# Designing a nanobody against a Bacillus HicB antitoxin

A flat, oily patch of protein offers a binder surface to bury but little to fix its orientation. The site considered here, on a Bacillus HicB family antitoxin from a type II toxin-antitoxin system, poses this problem. Its strands display leucine and aromatic side chains, with charged residues and exposed backbone around them. A binder has to fit the nonpolar surface while satisfying the polar groups it covers.

Target sequence: MAKYFNNKDLKRINRFSLSYMYPVIFDYNNDGILVFFPDLPGVFTYGHDEEHSFFNAREALGLHLFGLEQDQESIPLPSRLYEIKLKSNQATSLVDVDMSLIRNQAKSLIY

Starting nanobody, 114 residues: QVQLVESGGGLVQVGGSLRLSCVVSGSVSSPAVMGWYRQAPGKRREMVADIYNDDYAQYAGSVKGRFTISRDNAKKTSYLQMNNVKPEDTGVYYCRLFRYESYWGQGTQVTVSS

Predicted structure:
Amino acid sequence: MAKYFNNKDLKRINRFSLSYMYPVIFDYNNDGILVFFPDLPGVFTYGHDEEHSFFNAREALGLHLFGLEQDQESIPLPSRLYEIKLKSNQATSLVDVDMSLIRNQAKSLIY
Amino acid sequence: QVQLVESGGGLVQVGGSLRLSCVVSGSVSSPAVMGWYRQAPGKRREMVADIYNDDYAQYAGSVKGRFTISRDNAKKTSYLQMNNVKPEDTGVYYCRLFRYESYWGQGTQVTVSS
């Protein structure tokens, strides 16, 4: 038995994606790493090392995208990793976030 | 202690131009992100533009193509060039400096009139 998505199902899936993945730039400075998302204006944070920076990046990404979902705003398409231009003191990584955890935490606060 | 002082606000006609400046004083050796935010009455403070260590800048969709952020690191100054202003650009404009934590200016009023 084959299952087909209708337009209603596709629209619902697009509005409530299970996960997102975005490139992030790590900008290495003398005393830490500035972390920002080329595709998400105004989303940035700071970390002391790469592990801390990645953790902070995932948190910032998830909270920002949840806010966009709640406000019913469009979510920018992610750039491909290959398209990211880097300076000599910069690196890039992909950051993924599982939105089901964020949405479930919001539901549990009601109880 | 870090201080941010905005200047250049005022009254501007629709379609006109205005340039805001923000001078940073105090001992912050190297700003990581300088930015401009704005707040209209009854609304949240919103991002307008950010500029990172180099010439890489990001803009809110509502100002892209009309506003340009720039910085002069030697003068510890950021600039917001506002062109083709619209009534919805009216608000208090705040300078932001981010390095581990945010520092904010006191704001400068921009009022767009017909």
């Amino acid at each position: 038995m084959a299952k087909y998505f209708n337009n209603k199902d596709l629209k619902r899936i697009n509005r409530f994606s299970l996960s997102y993945m975005y490139p992030v730039i790590f900008d290495y400075n003398n005393d830490g790493i500035l972390v920002f998302f080329p595709d998400l204006p105004g989303v940035f944070t700071y970390g002391h090392d790469e592990e801390h920076s990645f953790f902070n990046a995932r948190e910032a990404l998830g909270l920002h995208l949840f806010g966009l979902e709640q406000d019913q705003e469009s979510i920018p398409l992610p750039s491909r990793l290959y398209e990211i231009k880097l300076k000599s003191n910069q690196a890039t990584s992909l950051v993924d976030v599982d939105m089901s955890l964020i949405r479930n935490q919001a539901k549990s606060l009601i109880y | 202690q870090v201080q941010l002082v905005e200047s250049g606000g005022g009254l501007v006609q629709v379609g006109g131009s205005l340039r805001l400046s923000c001078v940073v004083s105090g001992s912050v050796s190297s700003p990581a992100v300088m930015g401009w935010y704005r707040q209209a009455p009854g609304k949240r403070r919103e991002m307008v533009a950010d500029i990172y260590n180099d010439d890489y800048a990001q803009y809110a969709g509502s100002v892209k193509g009309r506003f340009t952020i720039s910085r002069d690191n030697a003068k510890k100054t950021s600039y917001l060039q506002m062109n083709n202003v619209k009534p919805e650009d009216t608000g208090v404009y705040y300078c932001r400096l981010f390095r581990y934590e945010s520092y904010w200016g006191q704001g400068t009023q921009v009022t767009v009139s017909s």

Residues are numbered sequentially along each chain, without an antibody numbering scheme. Every structure and outcome here comes from computer prediction, and none from a laboratory measurement.

In the starting model, the nanobody's three binding loops, CDR1, CDR2 and CDR3, gather around target L34, F36, F44, T45 and Y46. Salt bridges reach target D31, D71 and K87. Each candidate carries one or more swaps in the binder and is compared with the parent sequence, the best design up to that point.

Candidate 1. F98L changes a CDR3 phenylalanine that lies against target L34, F44, T45 and Y46. The swap is predicted to diminish binding sharply. No reliable docked arrangement emerges, so there are no new contacts to read. Leucine is also hydrophobic, but it probably cannot cover this stretch of the target as a broad, flat ring does. The parent sequence stays.

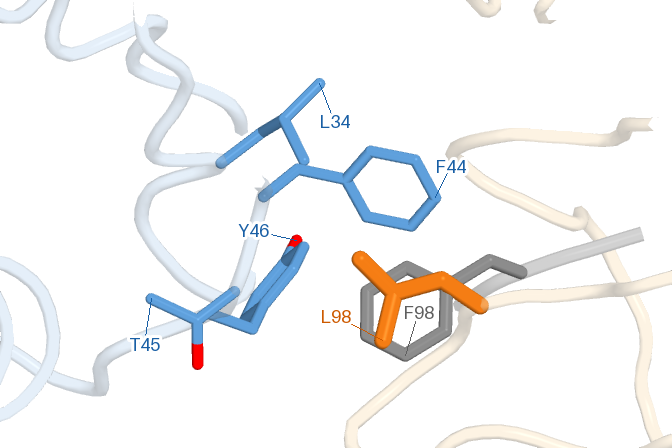
F98L is shown with the old side chain in gray, the new one in orange and target L34, F44, T45 and Y46 in blue. Dashes in these pictures mark polar contacts in a single prediction; the text counts only contacts that most of the models share.

Candidate 2. A32L, Q58E and R99Q arrive together. Binder A32 in CDR1 grazes target L34, and binder R99 in CDR3 forms a salt bridge with target D31. Binder Q58 in CDR2 touches target P41 and hydrogen bonds to the backbone of target F37 and P38. This candidate is predicted to bind far more weakly and is set aside. Its position on the target is uncertain. Added bulk, a new negative charge or the missing salt bridge could each be responsible.

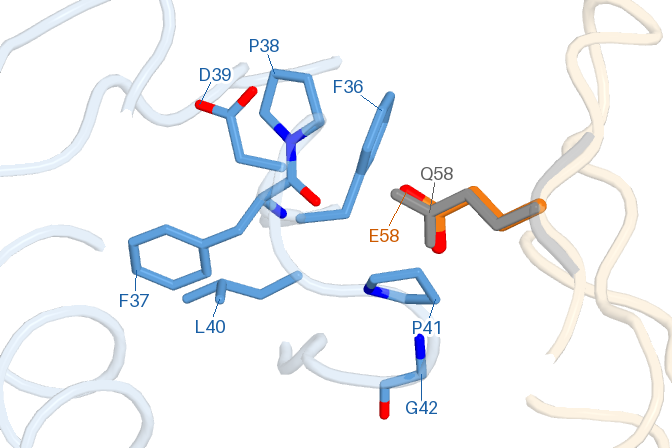
Q58E is shown near target F37, P38 and P41, with the variant laid onto the parent's pose.

Candidate 3. S29D, Y56D and R99K alter one residue in each loop. Binder S29 has no lasting target contact, Y56 rests on target F36, and R99 pairs with target D31. Together they are predicted to improve binding, and all three enter the parent sequence. Binder D56 now forms a salt bridge with target K87, K99 keeps the bridge to target D31, and D29 stays free. Elsewhere, binder D50 meets target F44 and binder R96 hydrogen bonds to the backbone of target G42, while binder Q58 loses its backbone bonds. The new charge pair is a plausible contributor, but no swap is tested alone.

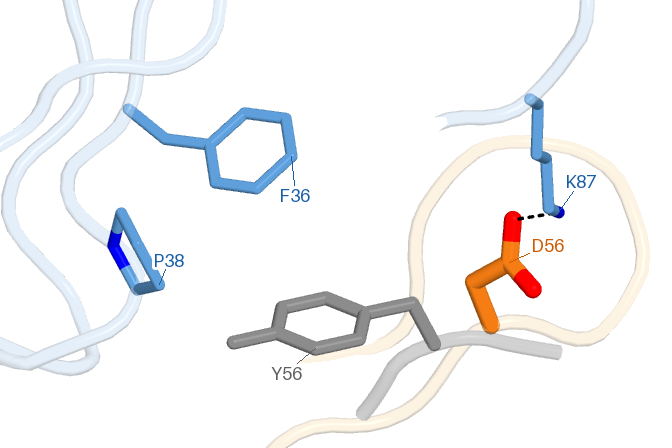
Y56D is shown beside target F36, P38 and K87.

Candidate 4. A57T replaces a CDR2 alanine that makes no persistent contact with the target. Predicted binding is essentially unchanged, so the parent sequence is kept. Threonine does not engage the target either, which probably explains the indifference. A few contacts shift elsewhere, including the loss of a hydrogen bond from binder N53 to target D27.

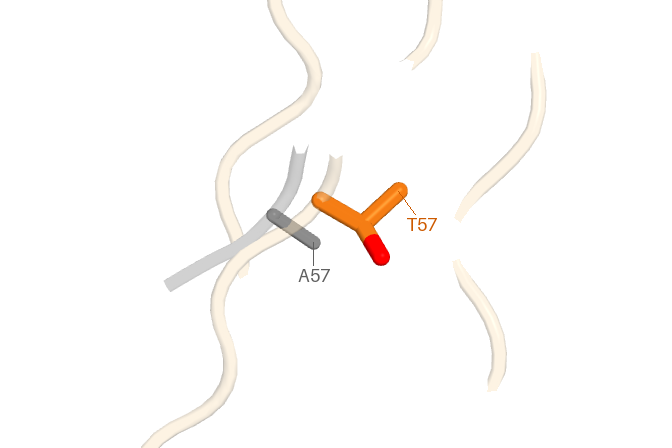
A57T is shown with no target residue close enough to be drawn.

Candidate 5. Y52F removes the hydroxyl from a CDR2 ring that sits against target L34 and F36. The swap is predicted to boost binding and is carried forward. F52 keeps both contacts and also reaches target F44. A ring without a polar tip may settle more easily among these nonpolar side chains. The shifts elsewhere match those in candidate 4, so they are unlikely to explain the gain.

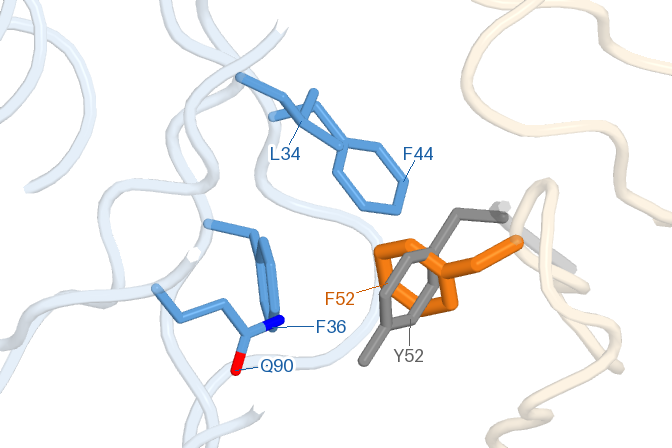
Y52F is shown among target L34, F36, F44 and Q90.

Candidate 6. D54E, D56H and F98L are combined. Both CDR2 aspartates form salt bridges with target K87, while binder F98 covers target L34, F44, T45 and Y46. The trio is predicted to impair binding severely and is dropped. The model cannot place this nanobody with confidence. F98L had a similar effect alone and may suffice here, so little can be learned about the other two swaps.

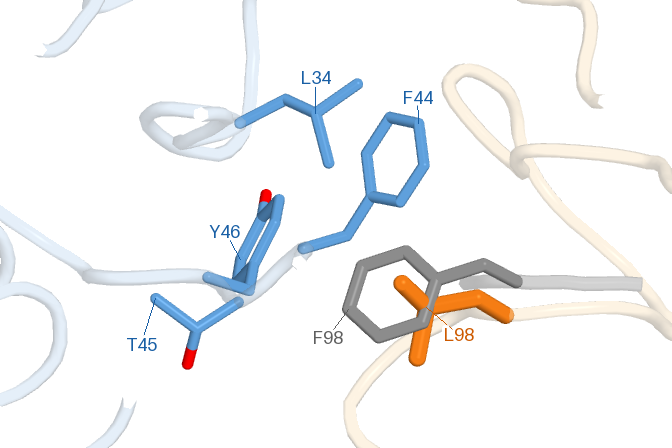
F98L is shown next to target L34, F44, T45 and Y46.

Candidate 7. R96T shortens a CDR3 arginine that touches target F44 and hydrogen bonds to the backbone of target G42. The result is predicted to bind more weakly, and arginine stays. Threonine makes no consistent target contact. Binder D54 also loses its bridge to target K87 and binder Y100 its hold on target D31, although binder D55 picks up the lysine. Arginine probably suits this position because it can deliver a hydrogen bond donor over a long distance.

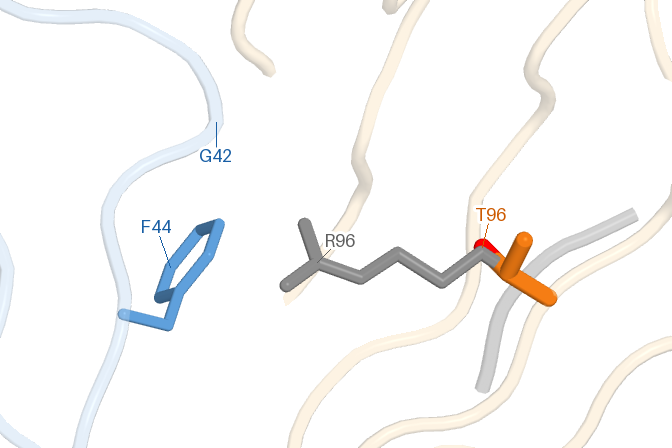
R96T is shown near target G42 and F44.

Candidate 8. F52L, D56W and F98R come as a set. Binder F52 contacts target L34, F36 and F44, D56 pairs with target K87, and F98 spans target L34, F44, T45 and Y46. Predicted binding diminishes drastically, leaving the parent sequence in place. No dependable complex is modelled. Removing two rings and a salt bridge while putting a charge on an oily surface offers several possible causes, which cannot be separated.

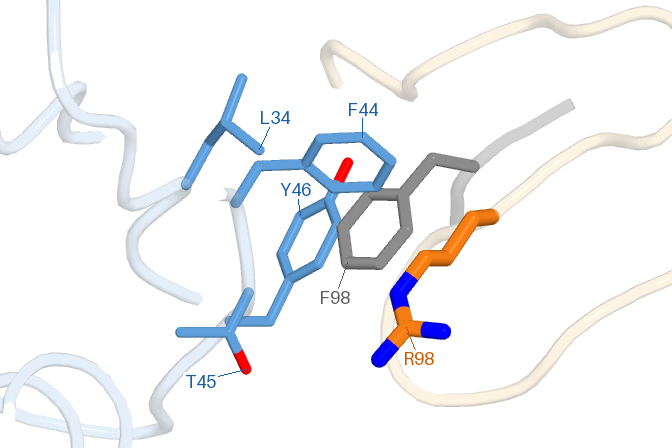
F98R is shown against target L34, F44, T45 and Y46.

Candidate 9. V33G removes a CDR1 side chain that nestles against target L34 and F44. This is predicted to impair binding greatly, and valine is retained. The nanobody has no well-defined placement. Glycine probably leaves a gap in the hydrophobic contact, and its flexibility may loosen the loop as well.

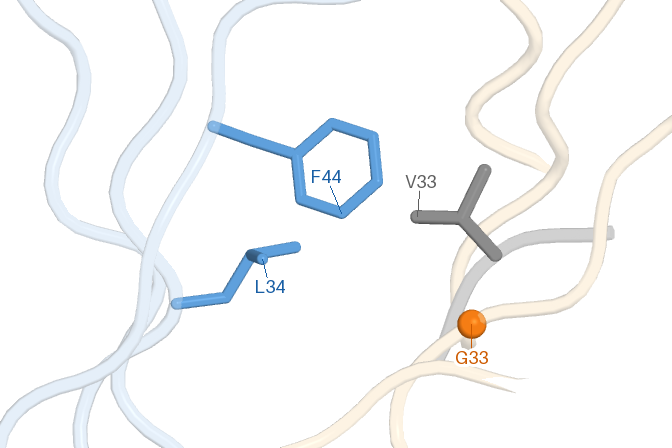
V33G is shown beside target L34 and F44.

Candidate 10. K99P replaces the CDR3 lysine that forms a salt bridge with target D31. The swap is predicted to diminish binding and is not kept. Proline has no stable target contact, and neighboring binder Y100 also lets go of target D31. Lost charge pairing is a likely cause, though proline's rigid backbone could also distort the loop.

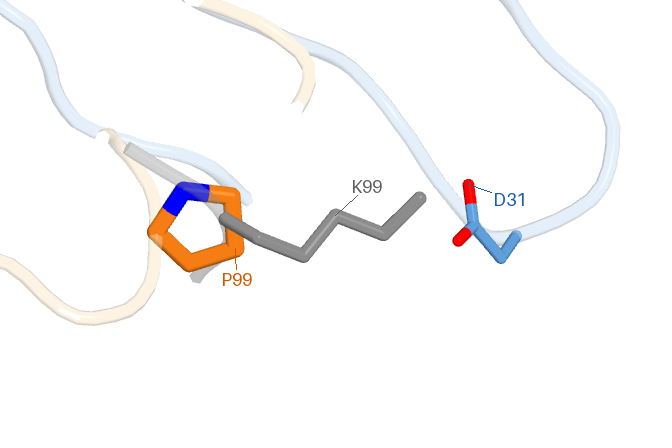
K99P is shown with target D31.

Candidate 11. D50L exchanges a CDR2 aspartate lying against target F44 for a nonpolar residue of similar size. The candidate is predicted to bind much more weakly, so aspartate remains. The model finds no convincing way to dock it. Leucine might seem the natural partner for a phenylalanine, but the aspartate may have a polar role that this one contact does not reveal.

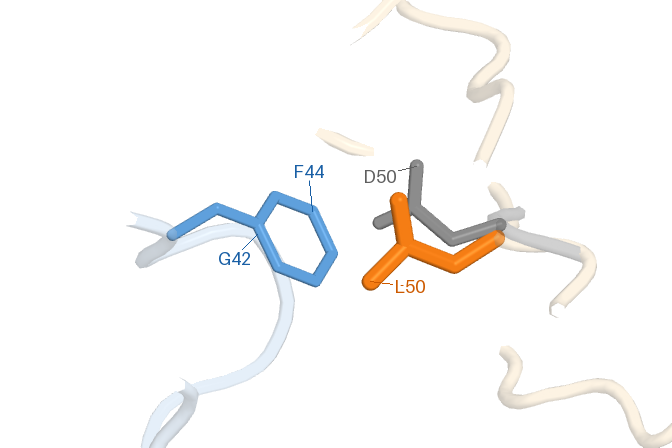
D50L is shown near target G42 and F44, with the variant laid onto the parent's pose.

Candidate 12. Y100A trims a CDR3 tyrosine that touches target Y46 and D31 and hydrogen bonds to the latter. The prediction is for about the same binding, and the parent sequence is unchanged. Alanine still reaches target Y46 but gives up target D31. The tyrosine's hydrogen bond apparently adds little overall, perhaps because water can satisfy the same groups.

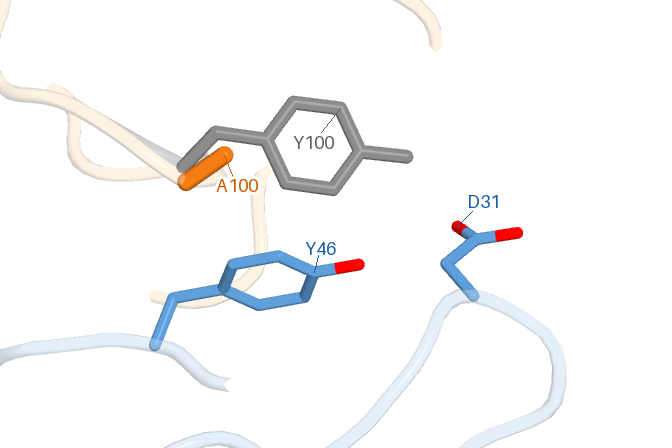
Y100A is shown next to target D31 and Y46.

Candidate 13. A32N enlarges a CDR1 alanine that now rests against target L34. This candidate is predicted to bind more tightly and becomes the parent sequence. Asparagine touches the same leucine and gains no new partner, so the contacts do not explain the improvement.

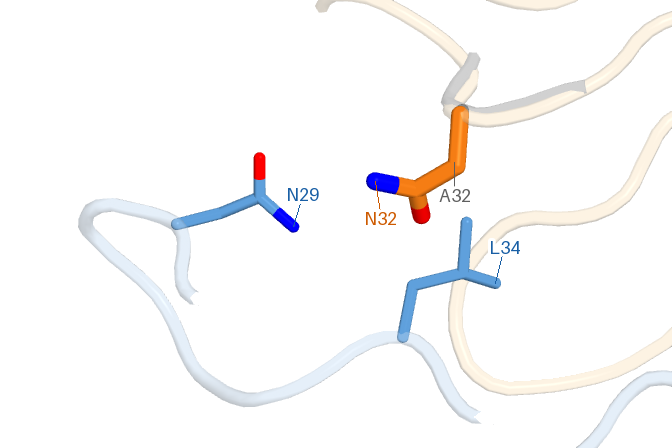
A32N is shown near target N29 and L34.

Candidate 14. D54S takes the charge from a CDR2 residue that forms a salt bridge with target K87. Binding is predicted to diminish, so the swap is discarded. Serine still touches the lysine but cannot pair with its charge. This suggests that the attraction matters even with binder D56 close by.

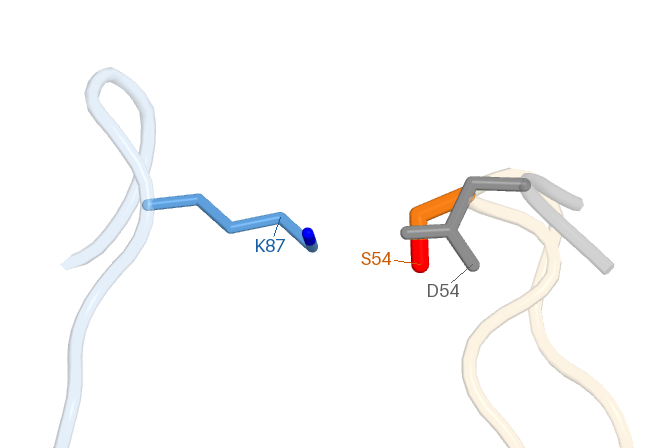
D54S is shown with target K87.

Candidate 15. D50M puts a long, flexible side chain in place of the CDR2 aspartate beside target F44. It is predicted to impair binding heavily and is not adopted. Methionine touches target L34 and F44, but the whole nanobody shifts. Binder V33 and F52 lose target F44, and binder R96 loses its bond to target G42. Both nonpolar replacements at position 50 fare poorly, suggesting that a small polar group helps hold this arrangement together.

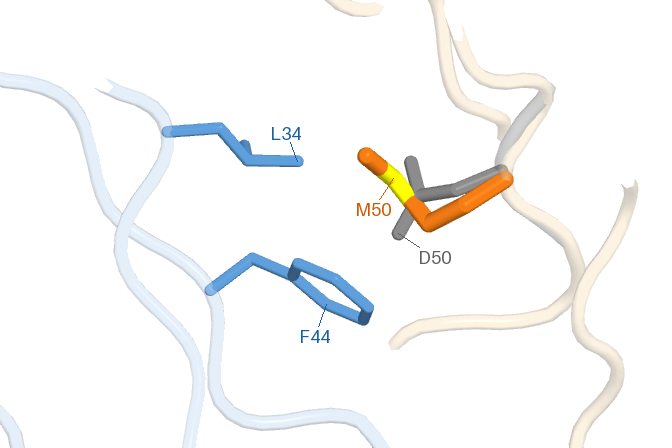
D50M is shown beside target L34 and F44, with the old binder laid onto the new pose.

Candidate 16. V33W places the largest side chain in CDR1, where valine currently contacts target F44. Much weaker binding is predicted, and the parent sequence stands. Tryptophan reaches target L34, F36 and F44, but binder F52 loses the last two and binder D54 loses its salt bridge. The new ring seems to crowd out an existing one. Taken with V33G, this points to a space suited to a compact side chain.

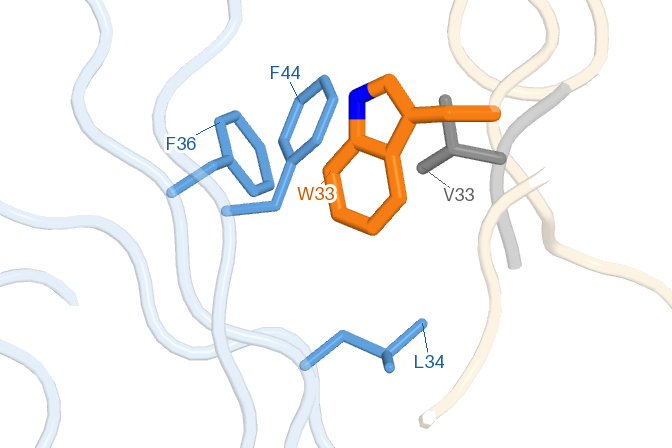
V33W is shown among target L34, F36 and F44.

Candidate 17. Y100F removes the hydroxyl from the CDR3 tyrosine that hydrogen bonds to target D31 and lies against both it and target Y46. The swap is predicted to improve binding and joins the parent sequence. Phenylalanine keeps both neighbors without the hydrogen bond. Since alanine here was neutral, the ring may offer a benefit that the cost of taking tyrosine's hydroxyl out of water cancels.

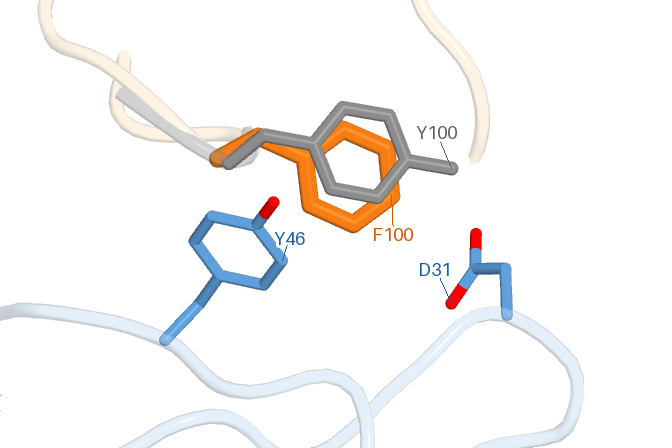
Y100F is shown against target D31 and Y46.

Candidate 18. F98W enlarges the CDR3 ring, which in this parent covers target L34, F44 and T45. The candidate is predicted to bind more weakly, and phenylalanine stays. Tryptophan touches the same residues, but binder D50 loses a hydrogen bond that the parent makes to the backbone of target G42, and binder P31 leaves target N29. The extra bulk may nudge its neighbors out of place. With leucine also unfavorable, the fit appears to depend on size and shape.

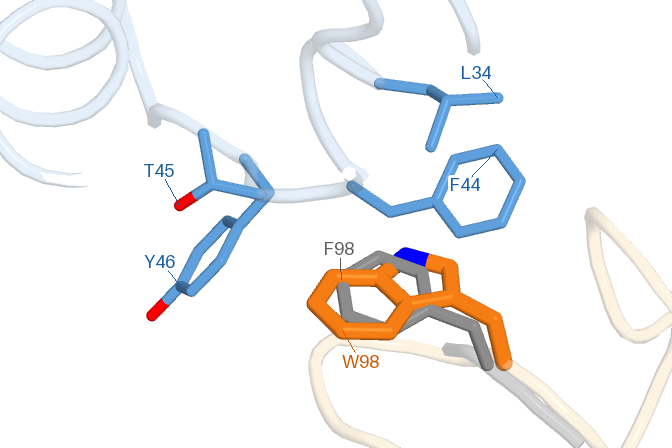
F98W is shown with target L34, F44, T45 and Y46.

Candidate 19. R96F substitutes a ring for the CDR3 arginine that hydrogen bonds to the backbone of target G42. This is predicted to diminish binding, and the parent sequence is retained. Phenylalanine leans on target F44, but the arginine's bond is gone, as is the one from binder D50 to the same glycine. As with R96T, losing a long hydrogen bond donor is the likely cost.

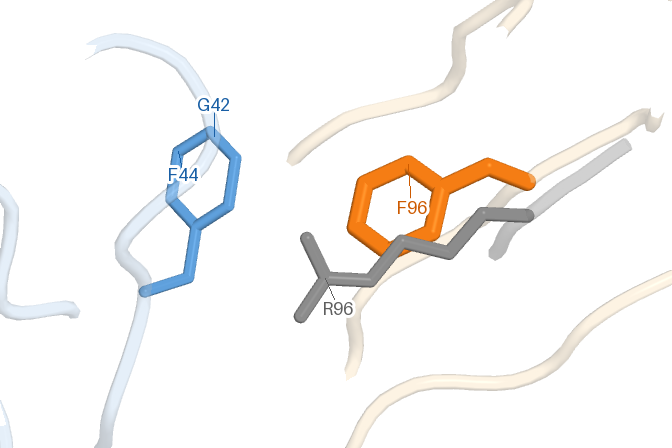
R96F is shown beside target G42 and F44.

The best design overall is candidate 17, carrying S29D, A32N, Y52F, Y56D, R99K and Y100F. It is predicted to bind far more tightly than the starting nanobody, with a confidently modelled interface.

Final sequence: QVQLVESGGGLVQVGGSLRLSCVVSGSVDSPNVMGWYRQAPGKRREMVADIFNDDDAQYAGSVKGRFTISRDNAKKTSYLQMNNVKPEDTGVYYCRLFKFESYWGQGTQVTVSS

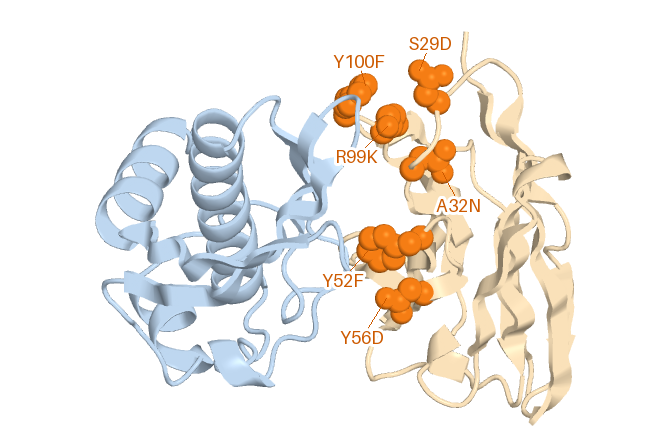
The final complex is shown with the target in pale blue, the binder in pale orange and the side chains that differ from the start as orange spheres.

For this target, the predictions favor a closely fitted hydrophobic center. Target L34, F36 and F44 are best served by a compact valine at binder position 33 and phenylalanines at 52 and 98. Another phenylalanine at binder position 100 suits target Y46, although a ring there is not essential.

Around that center, the models favor specific polar partners. The backbone of target G42 takes hydrogen bonds from binder D50, R96 and framework Y37. Target K87 pairs with binder D54 and D56, with the more direct evidence for D54, and target D31 pairs with binder K99. Asparagine is preferred to alanine at binder position 32 for reasons that remain unclear. In the framework, binder R44 pairs with target D71 and binder M47 touches target P41, but neither is tested. Nor is binder D29 tested alone, and it ends up near the like charge of target D31.

The predictions argue against shrinking or enlarging binder residues 33 and 98, making 50 or 96 hydrophobic, removing the charge at 54, or placing proline at 99. They favor a snug fit over extra bulk, with polar side chains kept where the target offers backbone or charge.